A tryptophan, the bulkiest of the amino acids, sits in a loop of our target, a NUDIX hydrolase from Streptomyces. We are asking what a 71-residue minibinder needs in order to hold on to this protein. Every structure and every verdict on binding here is computed, and none is measured.

Here is the target: MHEDTDYAAPGHRRIGGQLLIRNDAGHVLLVRPSYKPGWIMPGGGALPDEGALAAASREAHQETSLTIKVRRFLLVDRIPANPESGAVEGYNVVFDGGVLAADAISEITLPKARPGREPELLDFKFVHPDDLVAHCEPYHLRRVTAALAVLTNALAPQYLELGRPVTNLDEEHGRA

And here is the starting binder: DDDDDDDDIKIEKKTYDYKDKDGKKYKIKVVIQISKKKGKAIEFVFLADPSGNTLKLLAEEEFPLSKKELK

Predicted structure:
Amino acid sequence: MHEDTDYAAPGHRRIGGQLLIRNDAGHVLLVRPSYKPGWIMPGGGALPDEGALAAASREAHQETSLTIKVRRFLLVDRIPANPESGAVEGYNVVFDGGVLAADAISEITLPKARPGREPELLDFKFVHPDDLVAHCEPYHLRRVTAALAVLTNALAPQYLELGRPVTNLDEEHGRA
Amino acid sequence: DDDDDDDDIKIEKKTYDYKDKDGKKYKIKVVIQISKKKGKAIEFVFLADPSGNTLKLLAEEEFPLSKKELK
Repeated sequence: MHEDTDYAAPGHRRIGGQLLIRNDAGHVLLVRPSYKPGWIMPGGGALPDEGALAAASREAHQETSLTIKVRRFLLVDRIPANPESGAVEGYNVVFDGGVLAADAISEITLPKARPGREPELLDFKFVHPDDLVAHCEPYHLRRVTAALAVLTNALAPQYLELGRPVTNLDEEHGRA
Repeated sequence: DDDDDDDDIKIEKKTYDYKDKDGKKYKIKVVIQISKKKGKAIEFVFLADPSGNTLKLLAEEEFPLSKKELK
């Protein structure tokens, strides 16, 4: 017997969008949020009725002050709920944001904090892929690394959970 | 301070040359992220091209730090 889902009142899931943005040297743009550990790709949660691509574009603009063209879809990463941190179950969709030229990079401006409040983003940085491990929490390191691999190796987009691939493509070799 | 997380993390890296059965060249990048605050380390093994661009994650293993490593 399966529990019925309620079509009119579905379970709550957060939908987020992020952009993989690089400089001419292939370094990855990361931002440092004030509200959680580690550096992450620019992006954030979708508003009601907003798609992940639109959310990625809107949040990246808010976080950098640049209008960044969203390109191909790279991956989806599901994050389970975490009662200890209060994290809500969600899906993060990563798109390619392309390569920023030096002139565009010089114009990056983080959003200002409201008076009397902490800024939401503390800093930004272009990080060499070899140094991602020093900046990212393990789940996010896996996500960024997979996004780069999809982009640089022309792979099919990936489905991840906590940054890990969960489909087992290697078992298909035994069918041949 | 906001930099406390950065001060906690220690990184160890090693890179090896690898050639597959067809003779195609790669690098194997082993990276260990160590956190004394969390009492654990995570080892990542990546496949990379000869220029060092990561192609995929081959393996990941988490292990607890010993009492000696925590000191």

We compare each variant with the parent sequence, meaning the best design so far. At the outset, the parent cannot be placed on the target with confidence.

We begin with D to V at position 2, in a binder loop, and Q to P at position 33, in the second strand. Neither original residue has a known partner. Introduced together, these substitutions leave predicted affinity about the same. The placement stays uncertain, and we keep the parent.

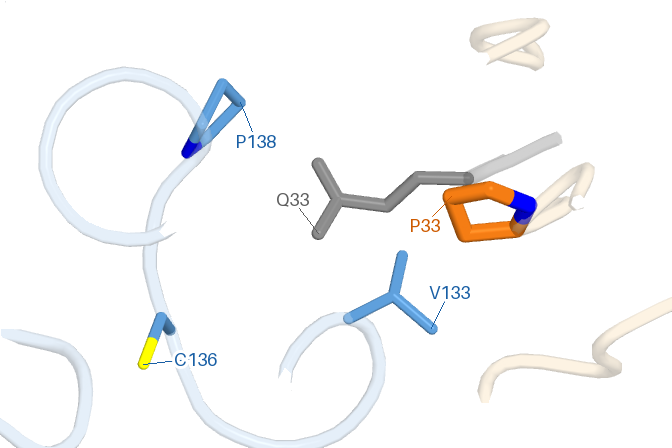
Q to P at position 33 is shown with target V133, C136 and P138; in all close-ups the old side chain is gray, the new one orange and the target's residues blue. Only one of the repeated predictions is pictured each time, with dashes for its possible hydrogen bonds; the description keeps to bonds found in a majority of the models.

Next comes E to Q at position 60, in the fourth strand, where we have no contacts to go on. This variant is predicted to be a worse binder than the parent. It gives up a negative charge, but without a reliable complex we cannot say whether that is why.

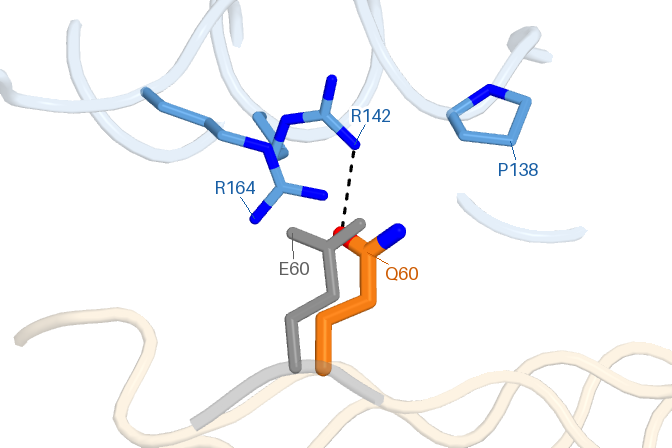
E to Q at position 60 is shown with target P138, R142 and R164.

Now take K to H at position 29, in the second strand, also without an established partner. This form is modelled as gripping the target less tightly. Histidine is shorter and usually uncharged, though no dependable structure links that to the result.

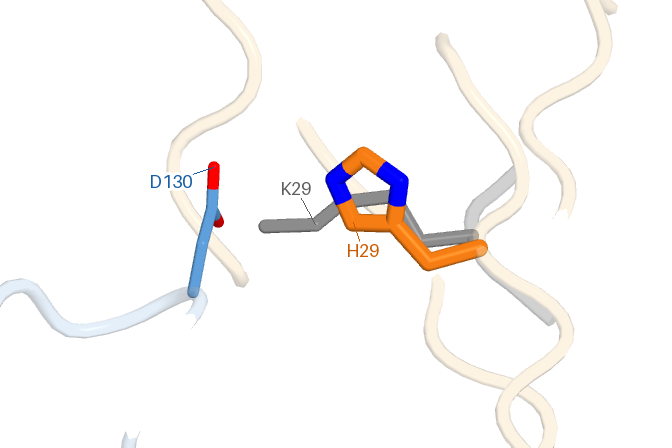
K to H at position 29 is shown with target D130.

We pair D to Y at position 6, in the first helix, with E to R at position 60, both still unplaced against the target. Predicted binding trails that of the parent. The complex remains uncertain, and we cannot divide the blame.

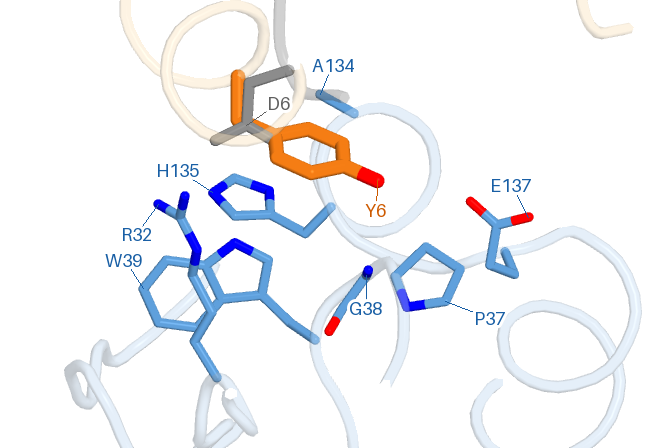
D to Y at position 6 is shown with target residues including W39 and H135.

Consider D to F at position 5, another helix aspartate with no known contacts. Set against the parent, this variant shows far superior predicted binding. We now have a credible complex, with the ring lying against the target's P37, G38, H135, C136 and E137. A broad, nonpolar side chain probably anchors the binder across these two loop segments, which a small, charged one could not do. This becomes the parent sequence.

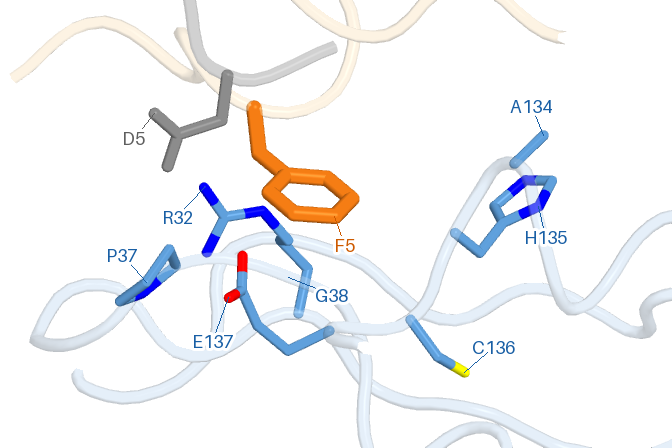
D to F at position 5 is shown with target residues including P37, G38, H135, C136 and E137.

Then we try F to M at position 5, replacing the ring that spans those loops. The substitution compromises predicted affinity. Methionine touches only the target's H135, and the binder's D6 loses a hydrogen bond to the target's tryptophan, W39. Being hydrophobic seems insufficient here without the flat ring, so phenylalanine stays.

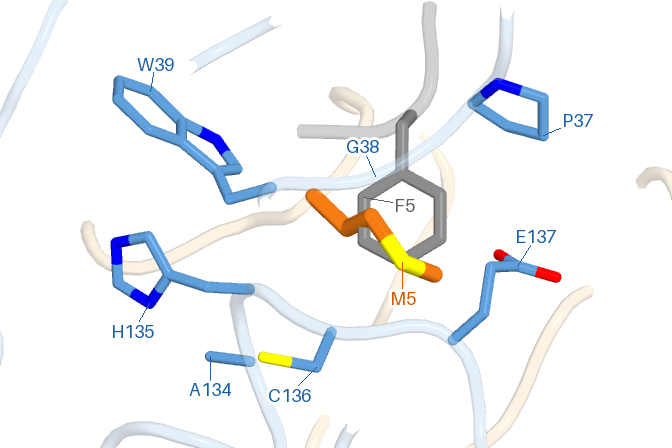
F to M at position 5 is shown with target residues including P37, W39 and H135.

Our next substitution is Q to R at position 33, where glutamine hydrogen-bonds to the target backbone at V133 and C136. The variant is a worse binder in the prediction. Arginine keeps the C136 bond, rests against V133 and forms a salt bridge with the target's E137. But the binder shifts, and its F5, D6 and T54 lose contact with target P37, W39 and T145, respectively. The longer side chain apparently costs more than it earns.

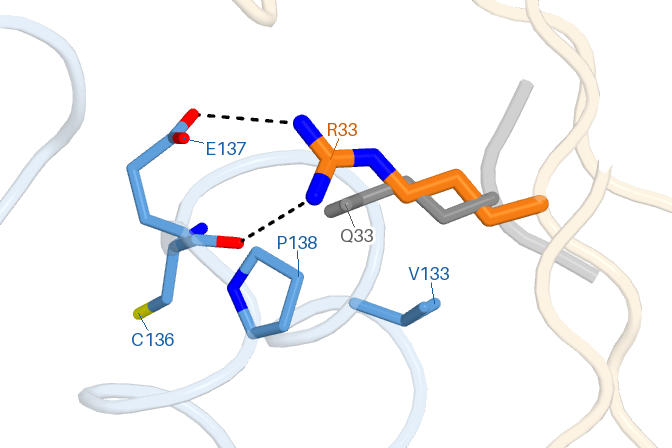
Q to R at position 33 is shown with target V133, C136, E137 and P138.

Now we combine V to M at position 31 with N to L at position 53. The valine, in the second strand, touches the target's V133, while the asparagine, in a loop, has no lasting partner. This form is predicted to grip more tightly. Methionine reaches the target's D130 as well as V133, leucine finds no steady contact, and the binder's D6 lets go of W39. The extra reach may help, but neither substitution is tested alone. Both go into the parent.

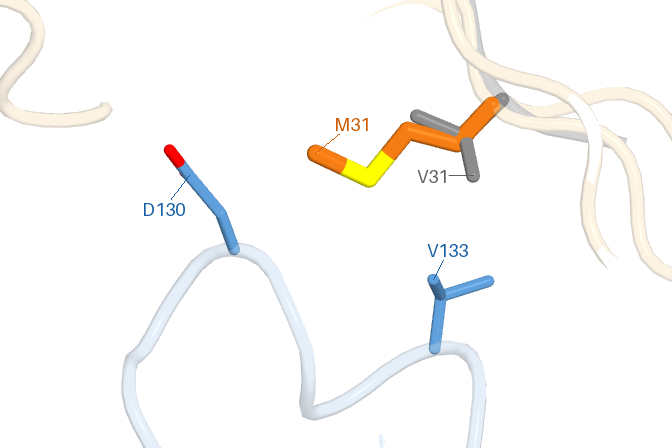
V to M at position 31 is shown with target D130 and V133.

What about E to D at position 62, a fourth-strand residue with no persistent target contact? Predicted binding falls far behind that of the parent. The binder can no longer be placed reliably, which the contacts do not explain.

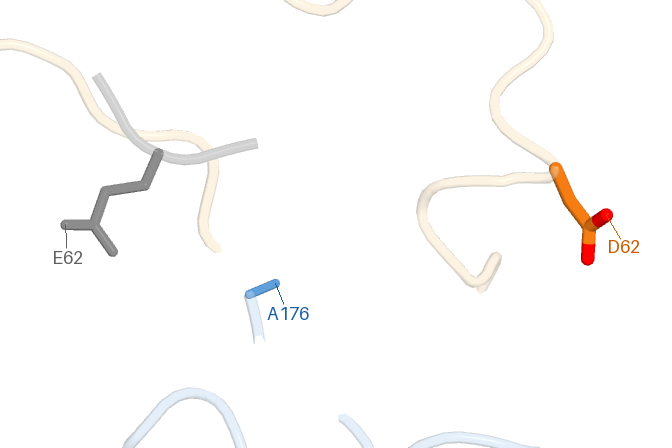
E to D at position 62, laid onto the parent's pose, is shown with target A176.

Nearby, we make E to P at position 60. In this parent, the glutamate lies against the target's R142 and forms salt bridges with it and R164. Set against the parent, predicted binding is far inferior. No trustworthy complex remains. Proline removes the charge and suits strands poorly, and lost charge pairing could also account for the earlier glutamine and arginine results.

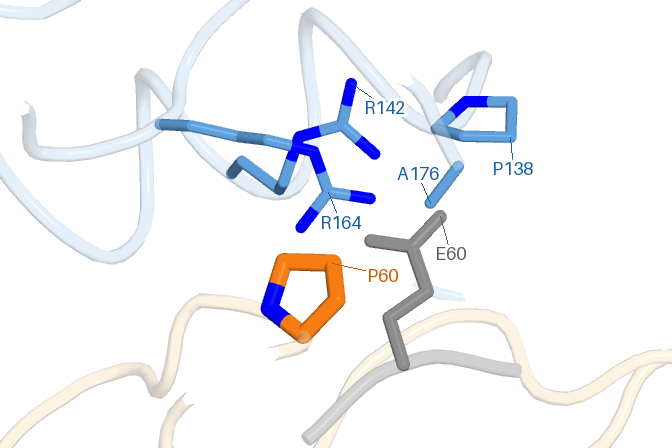
E to P at position 60, laid onto the parent's pose, is shown with target residues including R142 and R164.

We next join F to E at position 44 with E to D at position 60. The phenylalanine, in the third strand, covers the target's V133, P138 and L141, and the glutamate pairs with those arginines. Together, the substitutions severely compromise predicted affinity. The placement becomes uncertain. A charge on a nonpolar patch could be responsible, as could an acid too short to reach, or both.

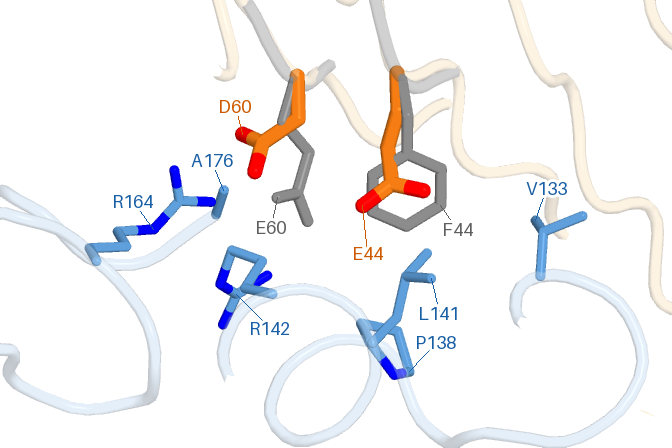
F to E at position 44 and E to D at position 60, laid onto the parent's pose, are shown with target residues including V133, L141, R142 and R164.

In the first strand, we try I to V at position 11, which touches the target's V133 and A134. This variant is predicted to be a better binder. Valine keeps both contacts. Elsewhere, the binder's I9 meets A134 and its D6 regains the W39 bond, although its Q33 stops packing against V133. A smaller side chain may let the neighbours settle closer, and we carry it forward.

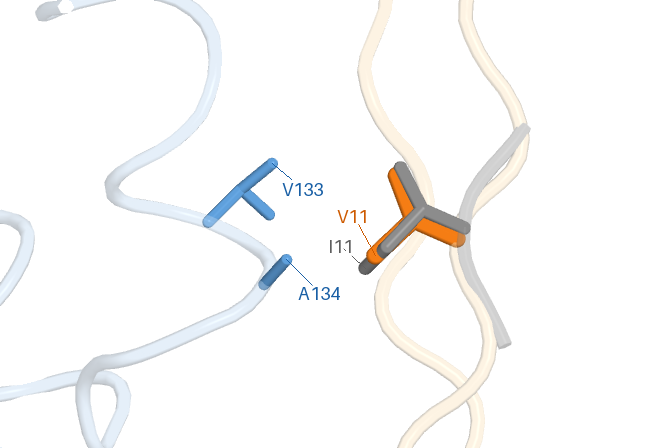
I to V at position 11 is shown with target V133 and A134.

Now comes F to Y at position 44, the ring over the target's V133, P138 and L141. This form grips less tightly in the model. Tyrosine keeps V133 and L141 but loses P138, and the binder's T54 leaves the target's T145. The patch probably dislikes polar groups, which would fit the glutamate variant too.

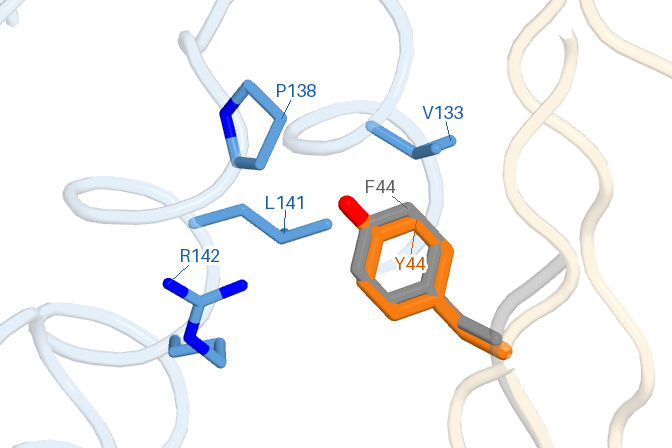
F to Y at position 44 is shown with target V133, P138, L141 and R142.

On the current parent, we revisit Q to R at position 33, where glutamine still bonds to the target backbone at V133 and C136. Predicted binding trails that of the parent. Arginine holds V133 and pairs with E137, but the C136 bond goes, and the binder's F5 loses target P37, C136 and E137. Again, the salt bridge seems to come at the anchor's expense.

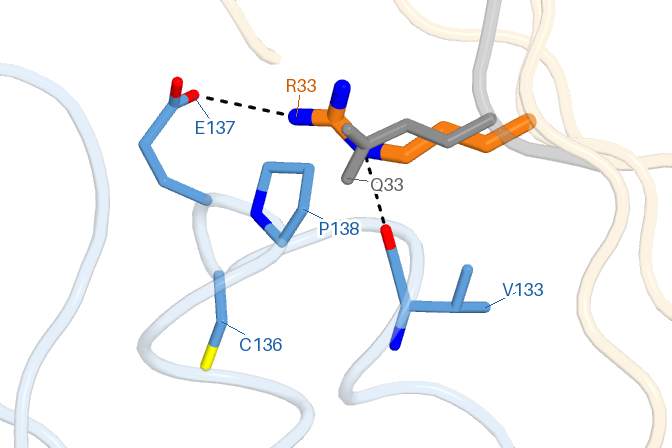
Q to R at position 33 is shown with target V133, C136, E137 and P138.

We then couple Q to R at position 33, replacing that same backbone-binding glutamine, with S to N at position 35, a strand residue with no steady partner. Against the parent, predicted binding is inferior. Arginine bonds to the V133 backbone and contacts target P138 and E137, while asparagine stays unengaged. The binder's F5, D6 and I9 lose target C136, W39 and A134, respectively. Asparagine evidently offers no rescue.

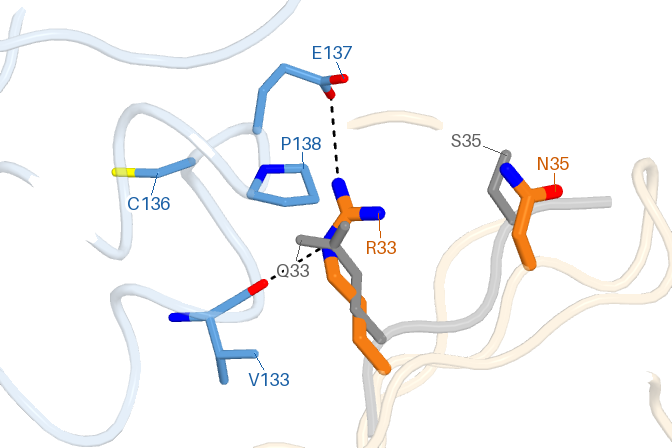
Q to R at position 33, with S to N at position 35, is shown near target V133, C136, E137 and P138.

Take D to E at position 6 together with S to D at position 51. The helix aspartate rests on the target's W39 and hydrogen-bonds to it, while the loop serine has no regular contact. Introduced together, they improve predicted affinity. Glutamate bonds to the target's H135 instead, and the new aspartate finds no steady partner. The binder's F46, D49 and L53 gain target L141, N153 and H128, respectively, while its I9 and T54 lose A134 and T145. This suggests a modest resettling that we cannot credit to either substitution alone. We keep both.

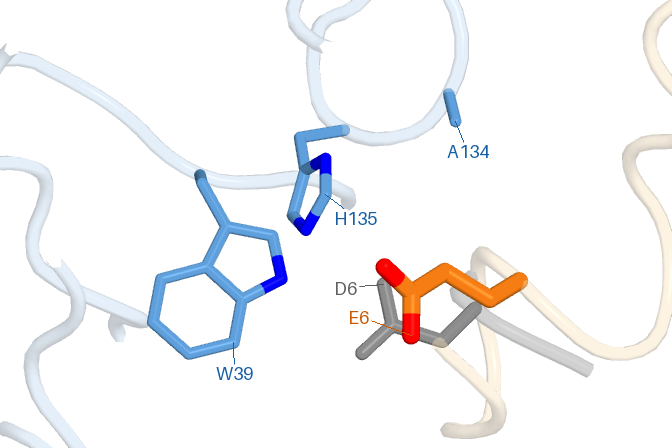
D to E at position 6 is shown with target W39, A134 and H135.

That gives our best design, with a confidently modelled interface and far better predicted binding than the start. It carries F5, E6, V11, M31, D51 and L53.

Here is its sequence: DDDDFEDDIKVEKKTYDYKDKDGKKYKIKVMIQISKKKGKAIEFVFLADPDGLTLKLLAEEEFPLSKKELK

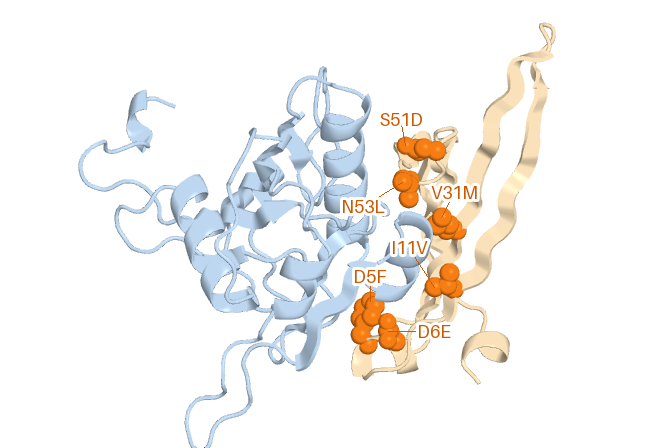
The whole final complex is shown with the target pale blue, the binder pale orange and the side chains that differ from the start as orange spheres.

So what does this target want? Above all, the predictions favor phenylalanine at binder position 5, spanning the target's P37, G38 and H135 through E137. They favor another at position 44, over target V133, P138 and L141, and a compact valine at position 11. Position 33 suits glutamine, which bonds to the target backbone, and position 60 suits glutamate, facing target R142 and R164. Lysine is preferred at position 29, where it pairs with target D130 in the final model. The binder's E6, M31, D51 and L53 have support only as parts of pairs, and a bond to the target's tryptophan appears dispensable.

The predictions argue against methionine at binder position 5, arginine at 33, polar replacements at 44, proline or loss of the acid at 60, and, for reasons unclear, aspartate at 62. They favor keeping the aromatic anchors seated over adding a salt bridge that disturbs them.